# Design review: a nanobody against a DeoR family regulator

## The starting design and how it sits

The starting design is a 123-residue nanobody modelled against a DeoR family transcriptional regulator from Bacillales, possibly a single domain of it. Statements about binding rest on the quality of predicted interfaces, and neither structures nor outcomes have been tested by experiment.

Target sequence: MNELVASIRSEKSPLSGQSHRSSGNFSTEVLPTGTKRLLWEVVGGGVDPYDITFDVKKDVSGGSDPTELSGVISGNTSKVINARSLYIANPSGAQSSFIVNVYVVL

Starting nanobody: EVQLVESGGGLVKPGGSLRLSCAASGFTFSLNFMAWFRQAPGKEREFVSAINPLKLTRYARSVKGRFTISRDNAKNSLYLQMNSLRAEDTAVYYCAAVETQYNFELVSQWEYWGQGTLVTVSS

The two are predicted to dock like this:
Amino acid sequence: MNELVASIRSEKSPLSGQSHRSSGNFSTEVLPTGTKRLLWEVVGGGVDPYDITFDVKKDVSGGSDPTELSGVISGNTSKVINARSLYIANPSGAQSSFIVNVYVVL
Amino acid sequence: EVQLVESGGGLVKPGGSLRLSCAASGFTFSLNFMAWFRQAPGKEREFVSAINPLKLTRYARSVKGRFTISRDNAKNSLYLQMNSLRAEDTAVYYCAAVETQYNFELVSQWEYWGQGTLVTVSS
Repeated sequence: MNELVASIRSEKSPLSGQSHRSSGNFSTEVLPTGTKRLLWEVVGGGVDPYDITFDVKKDVSGGSDPTELSGVISGNTSKVINARSLYIANPSGAQSSFIVNVYVVL
Repeated sequence: EVQLVESGGGLVKPGGSLRLSCAASGFTFSLNFMAWFRQAPGKEREFVSAINPLKLTRYARSVKGRFTISRDNAKNSLYLQMNSLRAEDTAVYYCAAVETQYNFELVSQWEYWGQGTLVTVSS
């Protein structure tokens, strides 16, 4: 059973003055005990979910923000990322804003 | 060791149906993208259908509406229901898997492959 731990709206464009940041921030710092993977889902965007890609970046003070995941499509899993502040960046393929849902997999 | 073993191929008349199965072991099946590809004699291996951990599906245009991909995560099994079969569907059908996918129509993007099962549609 996959538990939803974050749901983030991402804008397709226009981008901020930074490396194409497209969402507000979310946190995966605290996850349910036993979490083994994260599962990423795209909803909306005006196109087939498989046609949308995005990056996940860690929002850090000082220096450039590390890219935690690159080129994610709906249904990809990842390692656990325990981070206080993350955001969606560099969306491609979407024709409108979309939602990224993040689920834990135990 | 990862293993993918296809079954269910055979000889069928045009308009007929077959159901292919792929038994998987050696990896966490439910977290993988799964696909069917096929290769006709003298042709390159081509994408047929895919299904991901969210059960989001995709079909090649030539099979959409006739073929249905499904998965049973409890049995570590992938299926392809093939209906309204045509002579041009004759091929060896391959099961494929990968944990993370960026372009699932490209053969090079799939990490694990089965040995294939032959489907012959004879007019």

Numbering is sequential along each chain and follows no antibody scheme.

The nanobody lies across a short helical stretch of the target and the strands beside it. Binder F33, N52, L56, R58 and F104 gather around target Y50 in the helix. On the strands, binder L31 meets target V105, and binder L54 rests on target L39, E41 and G75. CDR3 reaches target R37, G71 and N76.

Each variant is made from the working design, the best so far, and compared with it. All substitutions are in the binder.

## CDR2 and its neighbours at the helix and strands

R58→H replaces an arginine that forms a salt bridge with target D48 and lies against target Y50. Predicted binding is far worse than that of the working design. The model finds no reliable placement for the variant. Histidine is shorter and mostly uncharged, so it probably cannot maintain the pairing with the aspartate.

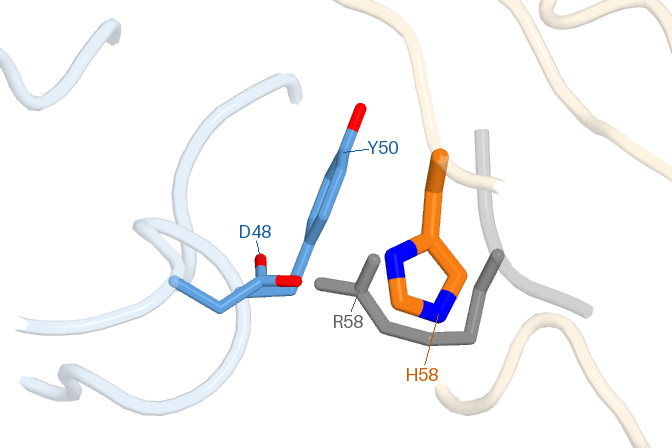
R58→H beside target D48 and Y50, with the old side chain in gray, the new one in orange and target residues in blue. In every panel, a dashed line is a polar contact in that particular model; the discussion ignores those that don't recur across predictions.

F33→V and L54→Y come together, changing the CDR1 ring that touches target Y50, I73, G75 and N76 and the leucine over target L39, E41 and G75. Relative to the working design, the pair is predicted to bind far worse. No dependable complex emerges. Valine may leave a hollow and tyrosine may crowd the strands, but their effects cannot be separated.

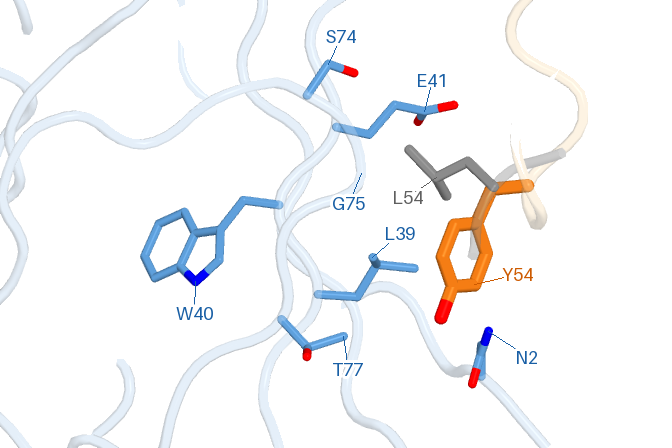
L54→Y among target residues including L39, E41 and G75.

P53→L alters a CDR2 proline that only grazes target L39 and G75. In this model, it leaves the nanobody far worse at binding, with no convincing bound arrangement. Such light contacts do not explain the loss; proline may instead shape the loop or suit a space too tight for larger residues.

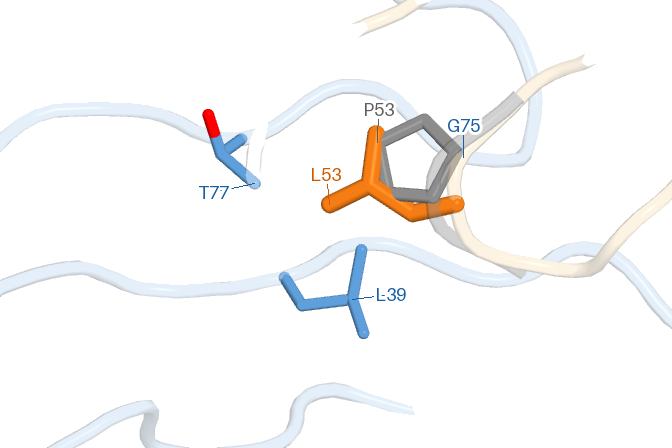
P53→L near target L39, G75 and T77.

N52→S is paired with Y102→P. The asparagine lies against target Y50 and hydrogen-bonds to it and to the target S74 backbone, while the CDR3 tyrosine covers target G71. Compared with the working design, the pair produces much looser predicted binding. Its position on the target is uncertain. Serine may be too short to bridge the same partners, proline may distort CDR3, or both. The starting design remains the working design.

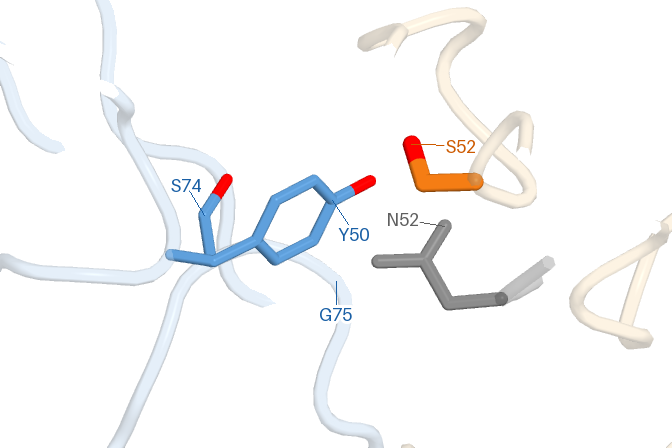
N52→S beside target Y50, S74 and G75.

## CDR3 along the strands

E99→L and Y102→K replace the glutamate salt-bridged to target R37 and the tyrosine on target G71. The computed call is better binding, and both are carried forward. Binder L99 now rests against target R37, and binder K102 hydrogen-bonds to the backbone of target S70. Nonpolar contact with the arginine may be worth more than a salt bridge that competes with water, though neither substitution can be credited alone.

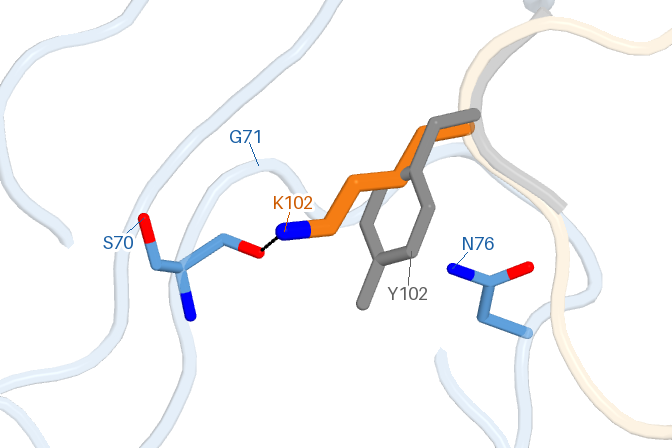
Y102→K with target S70, G71 and N76.

Q101→T changes a residue whose backbone hydrogen-bonds to target N76. It appears to improve modelled binding and joins the working design. The backbone bond persists, binder T100 gains a hydrogen bond to target N76, and binder K102 settles against target G71, while binder F33 loses touch with target N76. The branched threonine probably helps by steadying the loop and positioning its neighbours.

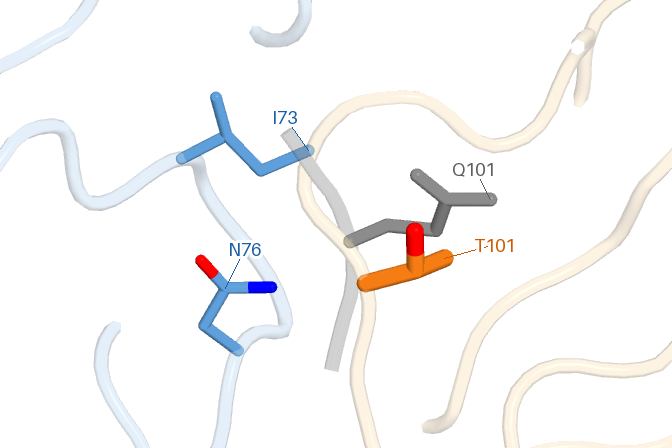
Q101→T near target I73 and N76.

## The helix and the outlying strand contact

L31→V and R58→Y alter the CDR1 leucine on target V105 and the arginine on target Y50, which now pairs with both target D48 and D51. Predicted binding is far worse than that of the working design. There is no trustworthy complex to inspect. Losing the positive charge is a plausible cause, consistent with R58→H, although the shorter valine may contribute.

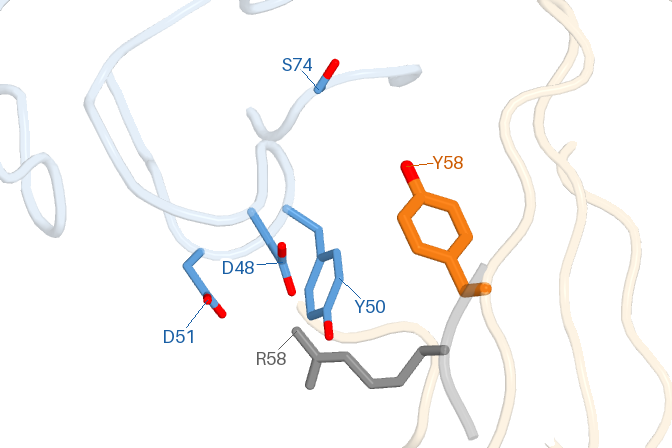
R58→Y with target D48, Y50, D51 and S74.

F104→V replaces a CDR3 ring that contacts target Y50 and I73. Relative to the working design, it is predicted to bind far better, and it is kept. Valine retains only the contact with target Y50. Binder F33 regains target N76, and binder T100 loses its hydrogen bond there. These contacts do not account for so large a gain; a smaller side chain may let the loops seat more comfortably around the target tyrosine.

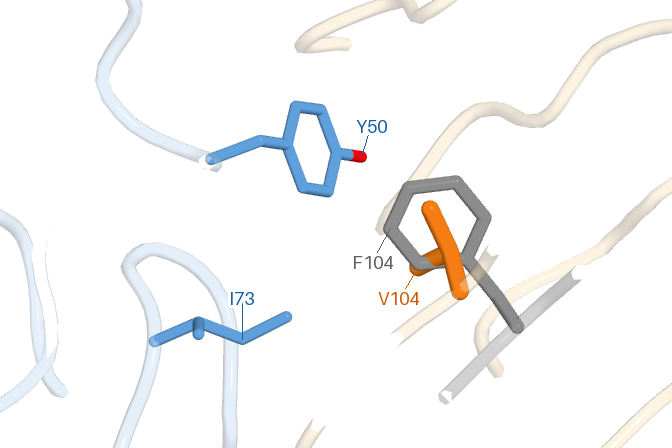
F104→V beside target Y50 and I73.

## The edges of CDR2 and CDR3

T57→E and L99→Y change a CDR2 threonine that brushes target Y50 and the leucine against target R37. In this model, they leave the nanobody worse at binding and are dropped. Binder E57 stays marginal, and binder Y99 leaves target R37 to skim target N76 and T77, while binder F33 gains contact with target Y50. The lost packing may be responsible, as may a negative charge near the acidic helix.

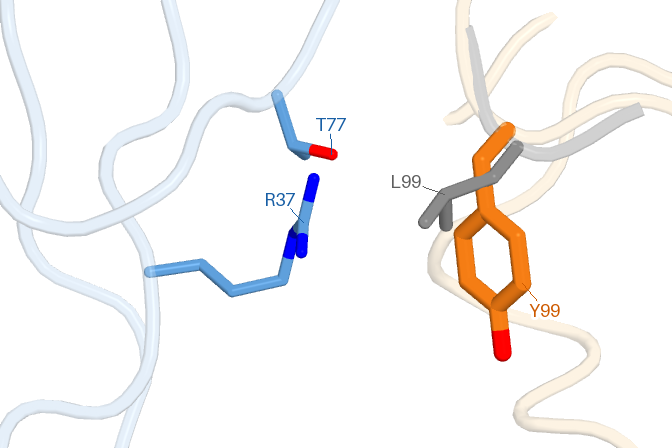
L99→Y with target R37 and T77.

T57→M changes the same lightly engaged threonine alone. It produces about equivalent predicted binding, so the working design stands. Methionine also only brushes target Y50, suggesting that extra nonpolar length finds little to hold here. This does not establish whether glutamate is harmless.

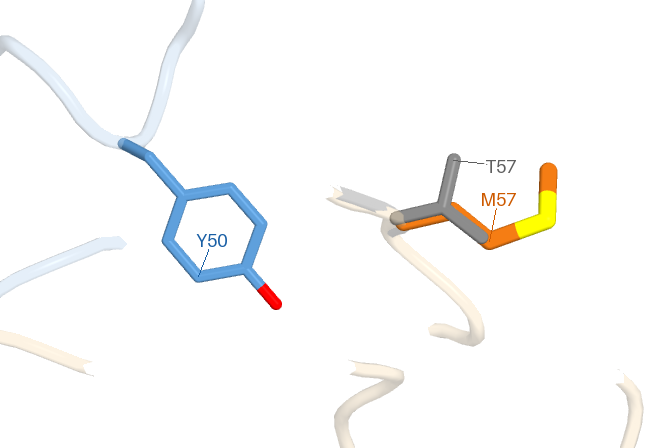
T57→M near target Y50.

## Between the helix and the neighbouring loop

N52→M replaces the asparagine that links target Y50 to the target S74 backbone. The computed call is far worse binding. The variant has no well-defined placement, plausibly because methionine cannot reproduce the amide's hydrogen bonds.

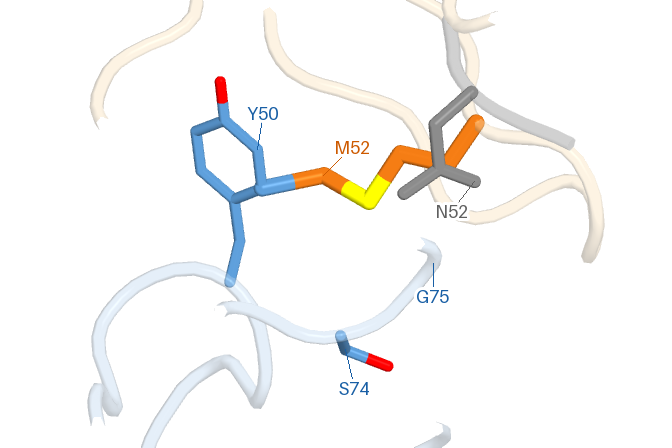
N52→M beside target Y50, S74 and G75.

N52→Y puts a hydroxyl-bearing ring in place of that same link. It appears to impair modelled binding severely, again leaving no reliable complex. Tyrosine can hydrogen-bond, but its bulk and reach probably do not fit. Binder N52 stays.

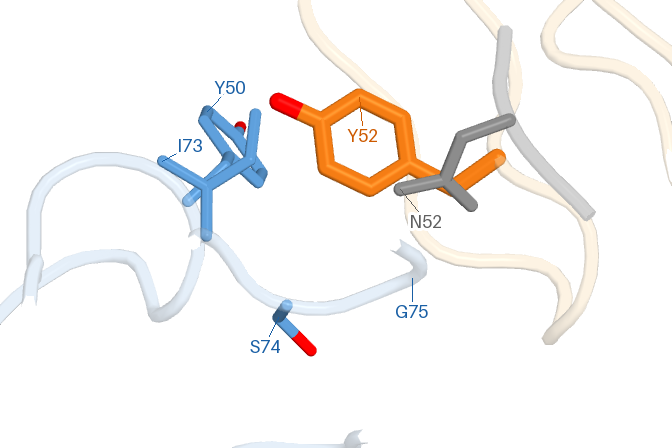
N52→Y with target Y50, I73, S74 and G75.

## Packing across the three CDRs

K102→H exchanges the lysine lying on target G71. Predicted binding is on par with that of the working design, which keeps lysine. Histidine holds the contact and adds a hydrogen bond to the glycine's backbone, and binder F33 picks up target Y50. The new bond may merely replace one made with water.

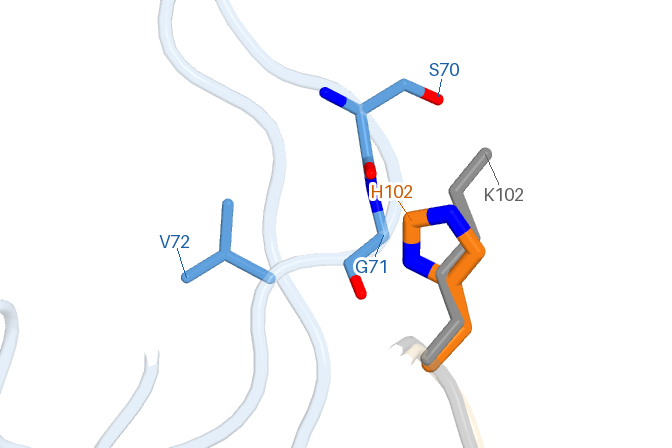
K102→H along target S70, G71 and V72.

F33→T replaces the ring now resting on target I73, G75 and N76. Relative to the working design, it is expected to bind worse and is not kept. Threonine makes no lasting contact. Binder L31 gains target R37, and binder N52 gains target G75 and a backbone hydrogen bond to target Y50, but these apparently cannot replace the ring's broad packing surface.

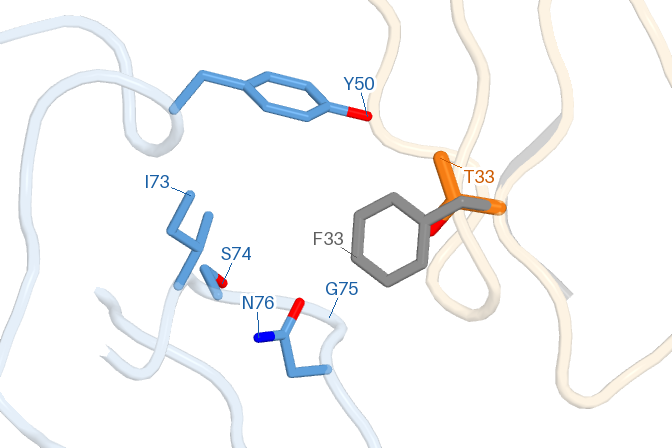
F33→T among target Y50, I73, S74, G75 and N76.

L56→I changes a CDR2 leucine that sits on target P49 and Y50 and hydrogen-bonds to the latter through its backbone. In this model, it leaves the nanobody about as good at binding, and leucine stays. Isoleucine preserves those contacts, while binder F33 adds packing with target Y50 and binder R58 with target D48. Either aliphatic shape seems to suit this spot.

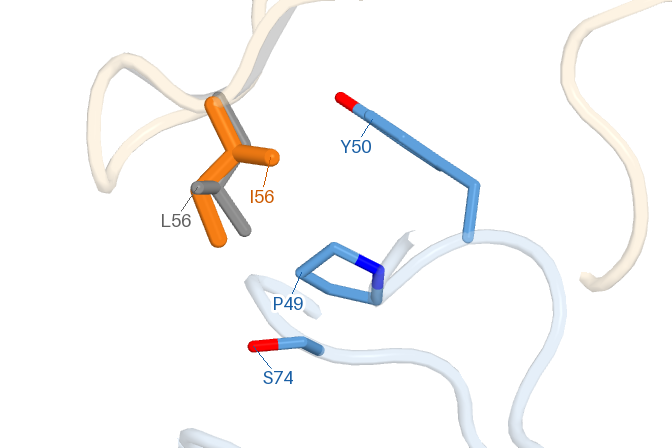
L56→I beside target P49, Y50 and S74.

P53→H replaces the proline, now in glancing contact with target G75. Compared with the working design, it produces looser predicted binding and is set aside. Histidine reaches target L39 and binder F33 gains target Y50, but binder N52 loses its packing against that tyrosine. As with P53→L, a disturbed CDR2 shape is a reasonable inference.

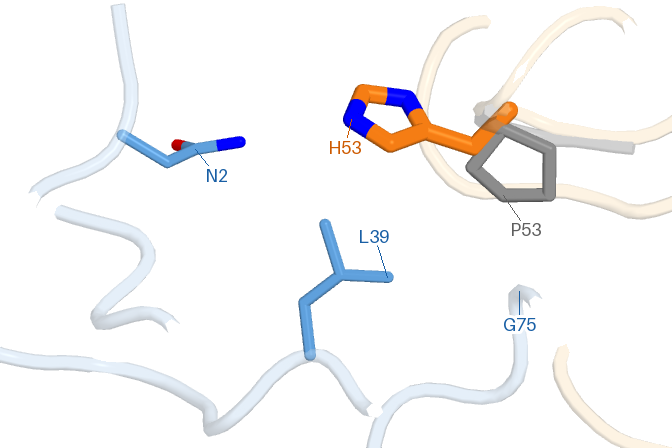
P53→H near target N2, L39 and G75.

## The whole interface

The best design carries E99→L, Q101→T, Y102→K and F104→V, all in CDR3. Its interface is modelled with confidence, and its predicted binding is far better than that of the start.

Final nanobody: EVQLVESGGGLVKPGGSLRLSCAASGFTFSLNFMAWFRQAPGKEREFVSAINPLKLTRYARSVKGRFTISRDNAKNSLYLQMNSLRAEDTAVYYCAAVLTTKNVELVSQWEYWGQGTLVTVSS

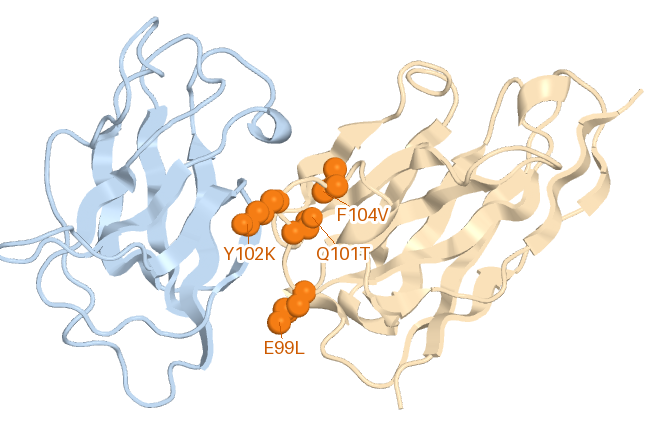
The final complex, with the target in pale blue, the binder in pale orange and side chains that differ from the start as orange spheres.

The predictions favor a binder that surrounds target Y50 and complements the acidic residues beside it. In CDR2, that means arginine at 58 for target D48 and D51, a compact amide at 52 for target Y50 and S74, proline at 53, and leucine or isoleucine at 56. In CDR1, they favor phenylalanine at 33 over target I73, G75 and N76. Binder L31 and L54 supply nonpolar strand contacts, though neither is varied alone.

In CDR3, the predictions favor small branched residues: valine at 104 and threonine at 101. Leucine at 99 and lysine at 102 are supported as a pair, with histidine comparable at 102. They argue against removing the charge at binder position 58, putting bulky residues at 52 or 53, shrinking the ring at 33, or assuming that an added contact means a better design.